# Nanobody mutations against acyl carrier protein

The target is acyl carrier protein from Pseudomonadota: MMSIIEELQPIFRSVFEDTGLIVTREMSANDVENWDSLNHITLIVEIELHTGLTLTTEDLMNLANVGDFIDMLESKGFIPNGAG

The starting nanobody, numbered sequentially along its chain: EVQLVESGGGLVEAGGSLRLSCVASGLTPDIILLAWFRQVPGQEREFVSHIDTFSGLTYYADSVKGRFTISRDNAKNAMYLQMNELKPDDTAVYYCAALLYRNRNPVDAASYNFWGQGTQVTVSS

In silico complex, binder last:
């Protein structure tokens, strides 16, 4: 069964243009050289397209790291697609 | 209602510094970026910098990287542009702007929903 991180990792790699990027729950913008405000927005848009979710400002508020983001996606009903 | 008011413009000699301020009122939770643009008469508005309203992440046009710093003070509902090492080419009216729609190009002035009145910056040689 593929984890949410494994499912989303290709999106992170594409947005940040880093094919070797390893996504972890503890990872934040401080850990990624290309994580600026432009790519932050691009990442959110690409994840919305992938998950089919519409993320509100409240959903995105106070997220400190990737783990918080994943926990928020799960709370919105995202379930990793094992075939995905 | 969203209102944006710029201040801090003026006349400065090349190599000098200015700090622009943008005081925002009526910001709603769905405002995702605050930005600075600038305009020379007869030209389109040029992207300078933006800051994400919640994460604090920033992005800069290549022409200003290393010289300009965007920042925000949430307690004062204010955004700032610290401009160092000013050049005559930086002469323009500077605008602050706010973006609602995540799926629009954030470096394109046409994407921005709310604008201030502008503040003139003039850099003499």
């Amino acid at each position: 069964m593929m984890s949410i991180i494994e499912e989303l990792q290709p999106i992170f790699r594409s947005v940040f243009e880093d094919t070797g990027l390893i996504v972890t729950r503890e990872m934040s913008a401080n850990d990624v050289e290309n994580w600026d405000s432009l790519n932050h927005i691009t990442l959110i848009v690409e994840i919305e397209l992938h998950t089919g979710l519409t993320l509100t400002t409240e959903d995105l508020m106070n997220l400190a790291n990737v783990g918080d983001f994943i926990d928020m996606l799960e709370s919105k009903g995202f379930i990793p697609n094992g075939a995905g | 209602e969203v209102q944006l008011v710029e201040s801090g413009g003026g006349l400065v000699e090349a190599g000098g510094s200015l700090r622009l301020s943008c005081v925002a009122s009526g910001l709603t939770p769905d405002i995702i970026l605050l930005a600075w643009f600038r305009q020379v008469p007869g030209q389109e508005r040029e992207f300078v910098s933006h800051i994400d309203t919640f994460s604090g992440l920033t992005y800069y046009a290549d022409s200003v990287k290393g010289r300009f710093t965007i920042s925000r003070d949430n307690a004062k509902n204010a955004m700032y542009l610290q401009m160092n090492e000013l050049k005559p080419d930086d002469t323009a009216v500077y605008y602050c702007a706010a973006l609602l729609y995540r799926n629009r190009n954030p470096v394109d002035a046409a994407s921005y929903n709310f604008w201030g009145q502008g503040t003139q910056v003039t850099v003499s040689s």

All structures and changes in binding described here are computed predictions, not measurements.

## D30L, Y59I and N103F

Predicted binding is far weaker than for the starting design, which remains the reference. In the binder's CDR2, Tyr59 packs against target Asp36 and Leu38, while binder Asp30 and Asn103 only graze target Thr57 and Val45. Losing the aromatic ring may matter, but the candidate has no reliable pose and no mutation is isolated.

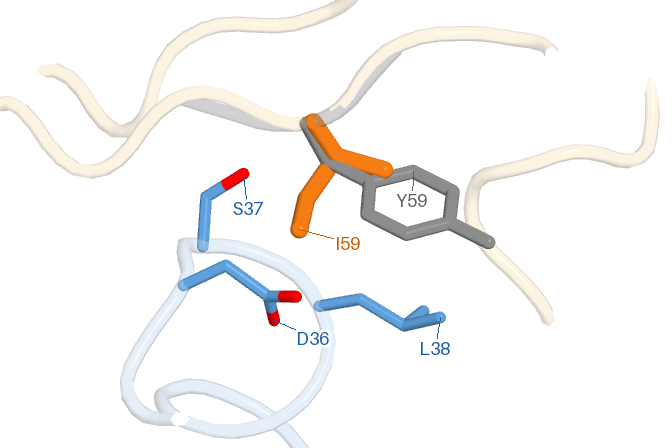
Y59I overlaid on the reference pose near target Asp36, Ser37 and Leu38, with the old side chain gray, the new one orange and the target's residues blue. Here and below, any dashes link polar atoms that lie close in one sampled model; the discussion ignores those that don't recur across predictions.

## I32D, F54L and R102L

This candidate underperforms badly in silico and is dropped. Arg102 in CDR3 lies against target Ile41, Ile44 and Val45 and forms a salt bridge with Glu48, which leucine cannot do. The other mutations put a charge near target Ile41 and remove a ring from target Thr57 and Met61. Any could contribute, and the pose is uncertain.

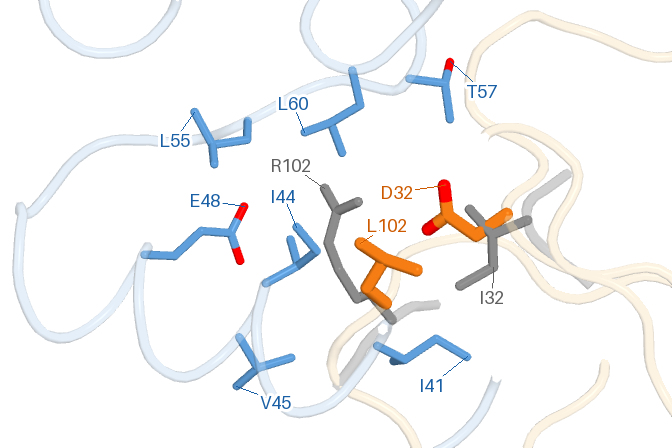
R102L and I32D with target Ile41, Ile44, Val45 and Glu48.

## I32D, L33Y and S55N

Predicted affinity falls steeply, so the reference stands. In CDR1, Leu33 packs on target Ile41 and Ile32 brushes it; binder Ser55 just reaches target His40. A carboxylate and a bulky ring may suit this aliphatic patch poorly, though no dependable pose confirms that.

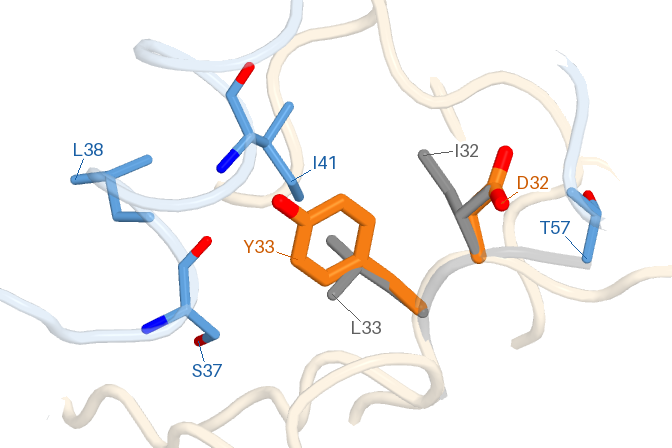
I32D and L33Y overlaid on the reference pose near target Leu38 and Ile41.

## D30S and F54H

The pair brings a large predicted loss and is discarded. Binder Asp30 contributes little contact, whereas Phe54 covers target Thr57 and Met61. Histidine is plausibly too polar a partner for methionine, but the pose is unresolved and D30S may share responsibility.

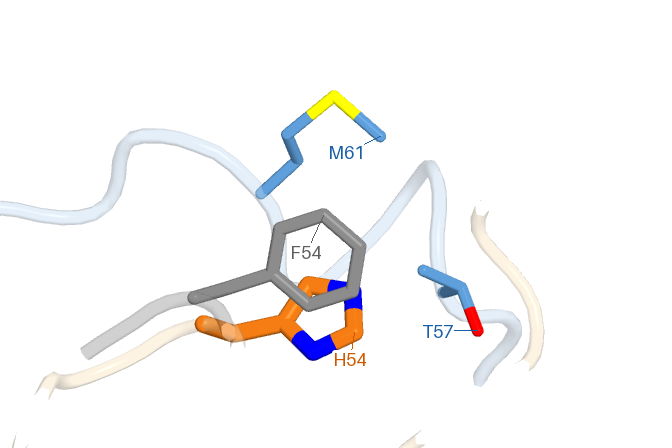
F54H overlaid on the reference pose beside target Thr57 and Met61.

## T58H

Predicted binding is essentially unchanged, and the reference keeps threonine. Binder Thr58 and His58 both hydrogen-bond to target Ser37 through their backbone, which probably explains why the side chain can vary.

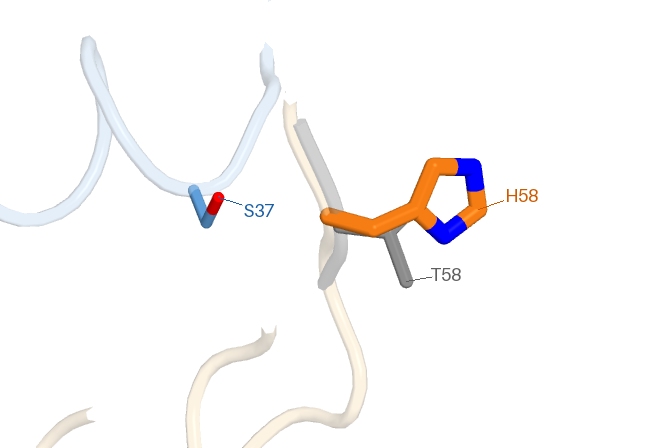
T58H beside target Ser37.

## L33I, D52I and F54W

This candidate is predicted to bind more weakly and is set aside. It reshapes the binder's contact with target Ile41, removes the carboxylate near target Ser37 and His40, and enlarges the ring on target Thr57 and Met61. Without a credible pose, these effects cannot be separated.

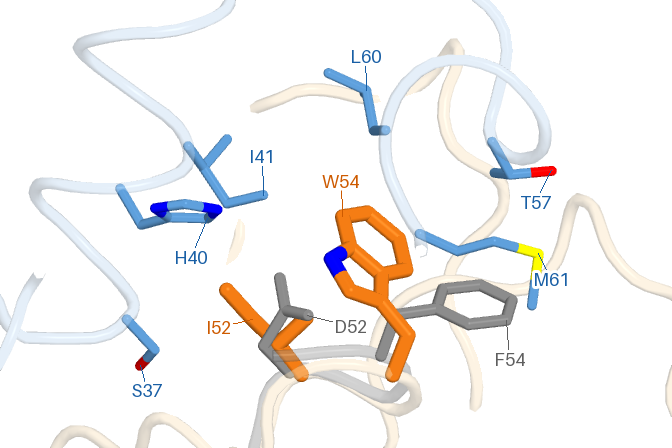
F54W and D52I with target Ser37, His40, Thr57 and Met61.

## N103L

Predicted affinity falls, and asparagine stays. Binder Asn103 only skims target Val45, so leucine might seem a natural partner, yet no settled pose emerges. The contacts do not explain the loss; asparagine may help shape CDR3.

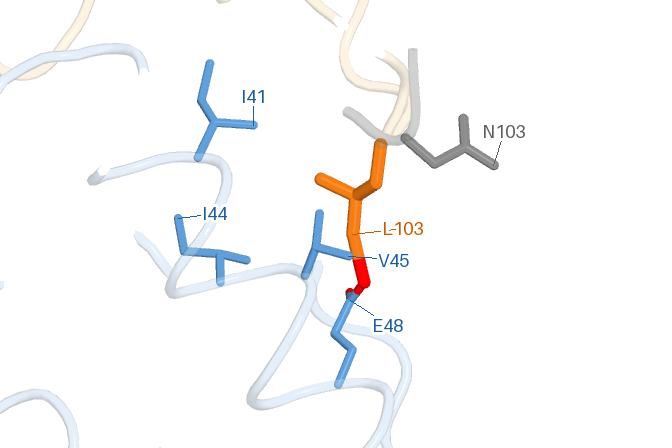
N103L near target Ile41, Ile44, Val45 and Glu48.

## L57Q

The mutation causes a large predicted loss and is not kept. Binder Leu57 nestles among target Ala29, Asp36, Ser37 and His40. Glutamine yields no reliable pose, suggesting that this niche favors leucine's compact, nonpolar shape despite its polar neighbors.

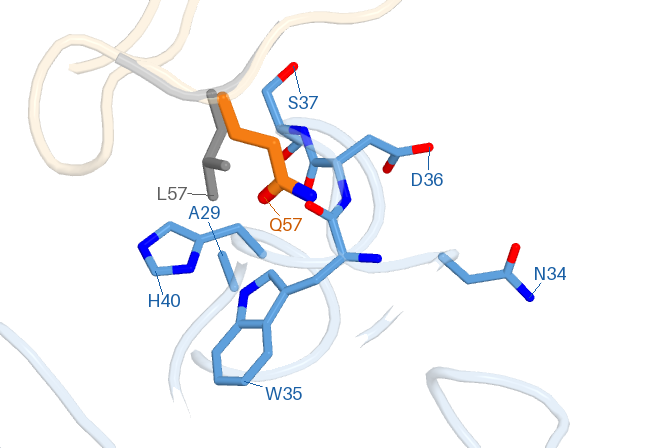
L57Q overlaid on the reference pose among target Ala29, Asp36, Ser37 and His40.

## L33R and N103Q

Predicted binding is much weaker, leaving the reference unchanged. L33R puts a long, charged side chain where leucine meets target Ile41, and N103Q lengthens the amide near target Val45. Charge against a hydrophobic surface is a plausible cause, but the pose is uncertain and neither mutation is tested alone.

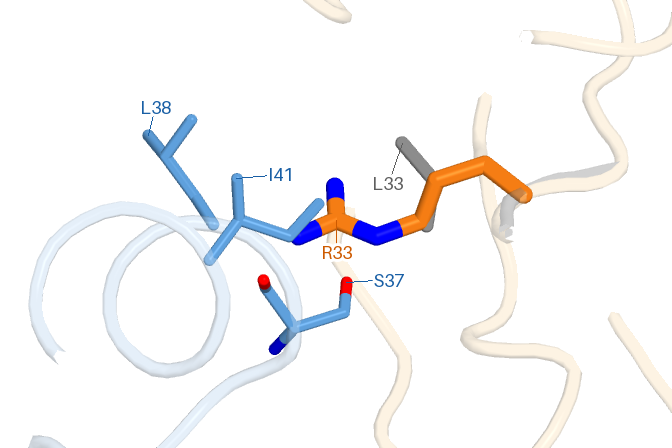
L33R overlaid on the reference pose near target Ser37, Leu38 and Ile41.

## D52A

Alanine underperforms in silico and is rejected. Binder Asp52 makes only marginal contact with target Ser37 and His40, yet the candidate has no trustworthy pose. The carboxylate may help organize CDR2, a role the interface contacts would not reveal.

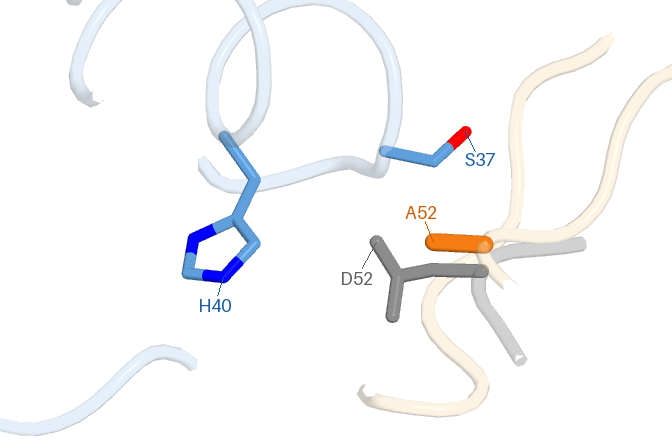
D52A beside target Ser37 and His40.

## D52G and S55P

The result is a predicted loss, and neither mutation is retained. Both original binder residues lightly touch target His40. Glycine loosens a backbone and proline constrains it, so CDR2 may be distorted, although the pose is unresolved and losing Asp52 could suffice.

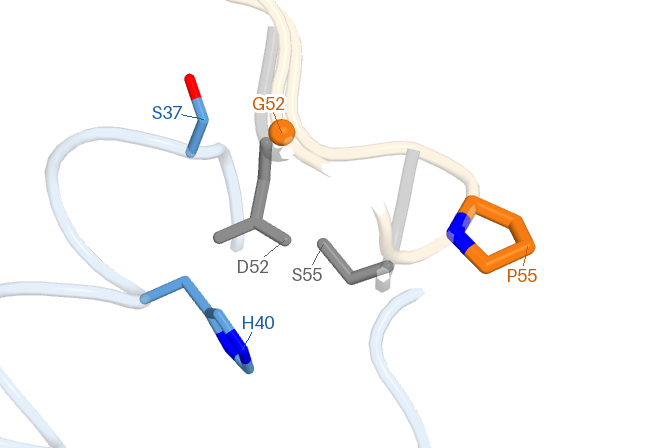
S55P and D52G overlaid on the reference pose near target Ser37 and His40.

## D52P, Y59W and R102Q

Predicted affinity drops sharply, and the starting design remains the reference. The binder loses Asp52, gains a larger ring by target Asp36 and Leu38, and gives up the charge that pairs with target Glu48. With no convincing pose, none can be singled out.

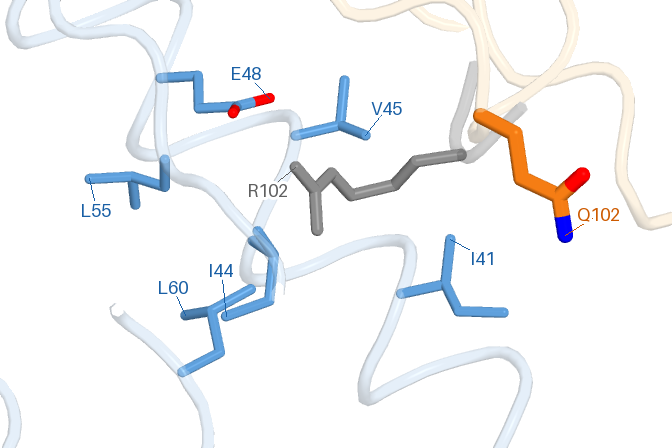
R102Q near target Ile41, Ile44, Val45 and Glu48.

## S55Q, V107I and N113A

This candidate outperforms the reference in silico and replaces it. Binder Gln55 lightly reaches target Ala29 and Leu63 as well as His40, and Ile107 begins to brush target Leu38. Binder position 113 has no steady contact before or after.

The pose also shifts. Binder Asp52 now packs on target Ser37, Phe54 on target Leu60, and Tyr101 on target Ile44. Binder Arg102 loses its packing on target Ile44 and Val45 and its salt bridge to Glu48, so that pairing is evidently dispensable in this pose. The predicted gain may come from the overall reseating and cannot be assigned to one mutation.

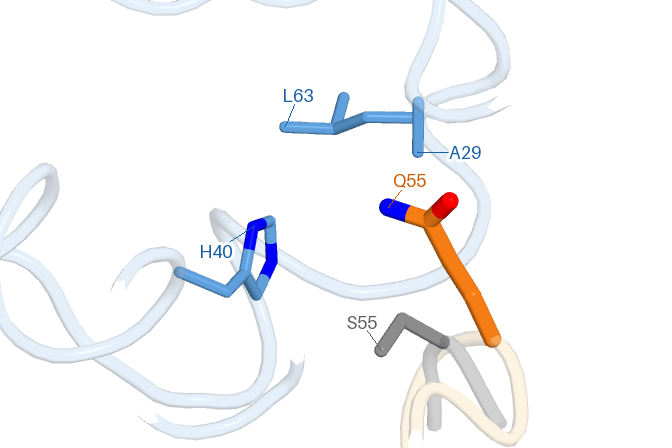
S55Q near target Ala29, His40 and Leu63.

## L57R and I107L

Predicted binding is far weaker, so both mutations are dropped. Arginine brings length and charge into binder Leu57's niche by target Asp36 and His40, while I107L moves a methyl branch near target Leu38. No firm pose results, but the L57Q outcome makes position 57 the likelier cause.

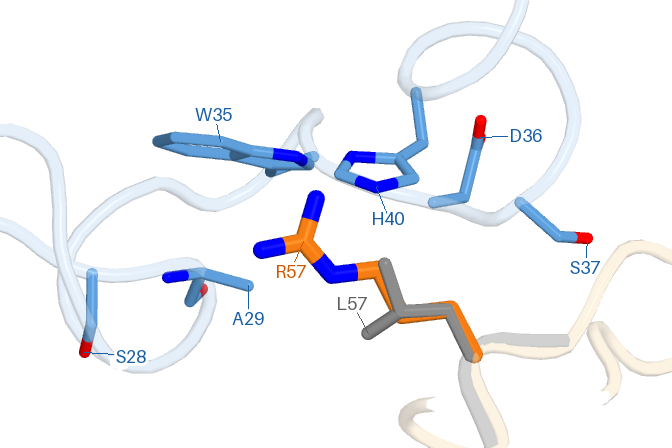
L57R overlaid on the reference pose near target Ala29, Asp36, Ser37 and His40.

## H50N

Predicted affinity rises, and this candidate becomes the reference. Asn50 in CDR2 keeps histidine's hydrogen bond to target Ser37 but no longer packs on Ser37 or Leu38. Binder Asp52 also loses its packing on target Ser37, Thr58 a hydrogen bond to the same serine, and Tyr101 its hydrogen bond to target Glu48. These losses do not explain the outcome; perhaps the smaller amide fits with less strain.

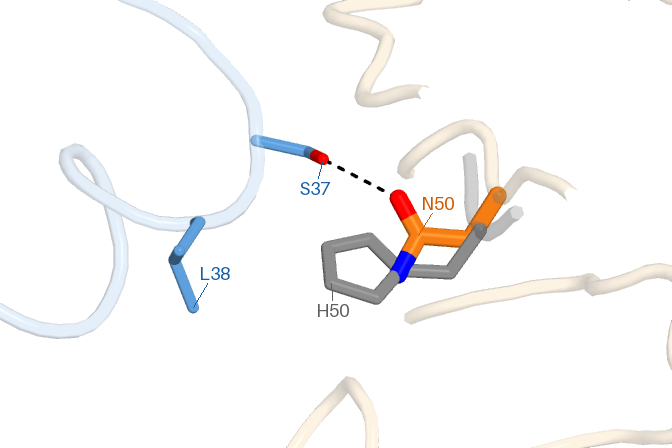
H50N beside target Ser37 and Leu38.

## Q55Y and T58Y

The candidate is predicted to bind more tightly, and both mutations carry forward. Where glutamine made glancing contacts, binder Tyr55 packs on target His40 and hydrogen-bonds to the backbone of target Leu60, Asn62 and Leu63. A rigid ring tipped with a hydroxyl suits both jobs. Binder Tyr58 preserves the backbone pairing with target Ser37.

Elsewhere, binder Ile107 settles against target Leu38, while Phe54 leaves target Leu60 and Leu57 leaves target Ala29. The new contacts point to Tyr55 as the main contributor, although it is not tested alone.

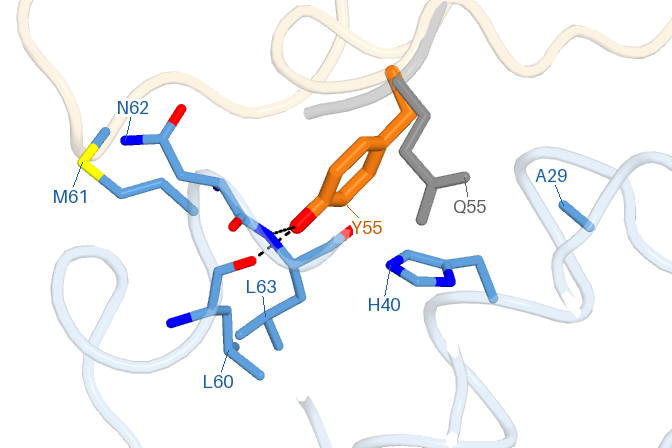
Q55Y with target His40, Leu60, Asn62 and Leu63.

## Y58F and Y101A

A large predicted loss follows, and the reference keeps both tyrosines. Tyr101 in CDR3 packs against target Ile44, Leu55, Thr56, Thr57 and Leu60, and in this reference it hydrogen-bonds to target Glu48 and the Leu55 backbone. Alanine retains only a faint contact with target Thr57. Binder Phe58 keeps the backbone pairing with target Ser37 and adds a hydrogen bond there, so the vacated Tyr101 site is the probable cause.

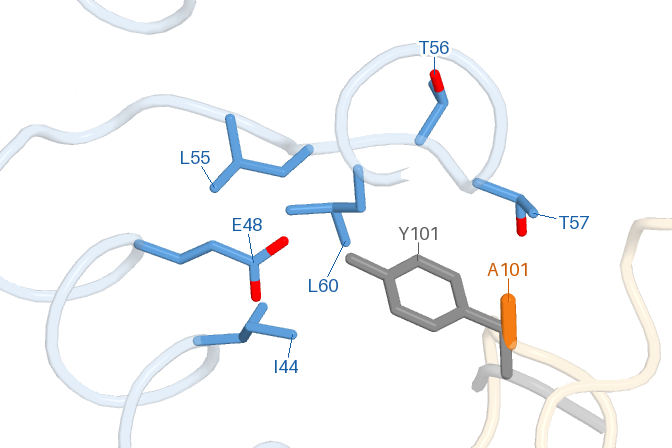
Y101A with target Ile44, Glu48, Leu55, Thr57 and Leu60.

## L57F

Phenylalanine underperforms by a wide margin in silico and is not adopted. It keeps binder Leu57's contacts with target Asp36, Ser37 and His40 and adds Ala29 and Trp35. The broader contact does not account for the loss, though the ring may crowd the niche. Together with glutamine and arginine, it suggests that shape matters here as well as hydrophobicity.

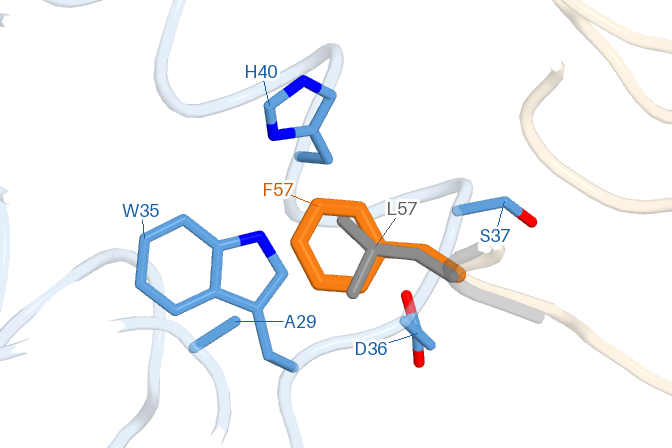
L57F among target Ala29, Trp35, Asp36, Ser37 and His40.

## What the predictions favor

The best design carries H50N, S55Y, T58Y, V107I and N113A. Its predicted binding is far stronger than the starting design's, with moderate confidence in the modelled interface.

Its sequence is: EVQLVESGGGLVEAGGSLRLSCVASGLTPDIILLAWFRQVPGQEREFVSNIDTFYGLYYYADSVKGRFTISRDNAKNAMYLQMNELKPDDTAVYYCAALLYRNRNPIDAASYAFWGQGTQVTVSS

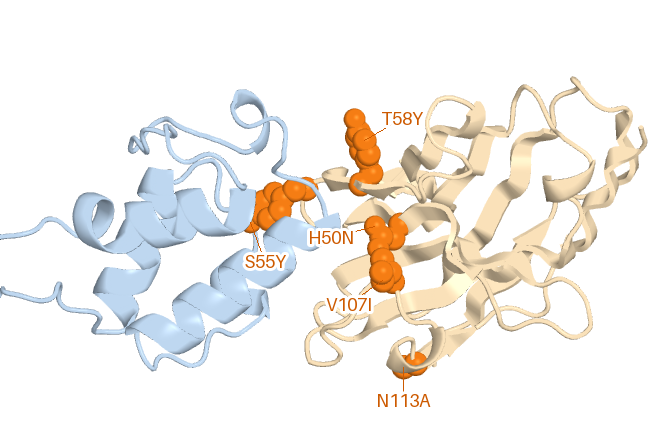
The final complex, with the target pale blue, the binder pale orange and side chains that differ from the start as orange spheres.

The predictions favor a CDR2 anchored on target Ser37 through binder Asn50 and the backbones of Tyr58 and Tyr59, with latitude in the side chain at 58. They also favor tyrosines that combine packing with hydrogen bonding: binder Tyr55 between target His40 and the backbone around Asn62, and binder Tyr101 between target Ile44, Leu60 and Glu48.

Nonpolar side chains cover the hydrophobic surface. Binder Ile32, Leu33 and Pro106 meet target Ile41; binder Tyr59, Pro106 and Ile107 meet target Leu38; and binder Phe54 meets target Thr57 and Met61. Target Glu48 has an arginine partner in both the starting and final models, first binder Arg102 and finally Arg104, which also packs on target Ile41 and Val45.

The predictions argue against polar, charged or aromatic replacements for binder Leu57, and against trimming Tyr101. They also disfavor replacing binder Asp52 or Asn103, however slight their contacts look. Warnings against changing binder Ile32, Leu33, Phe54 and Tyr59 are less certain, because those positions are only ever mutated in combination.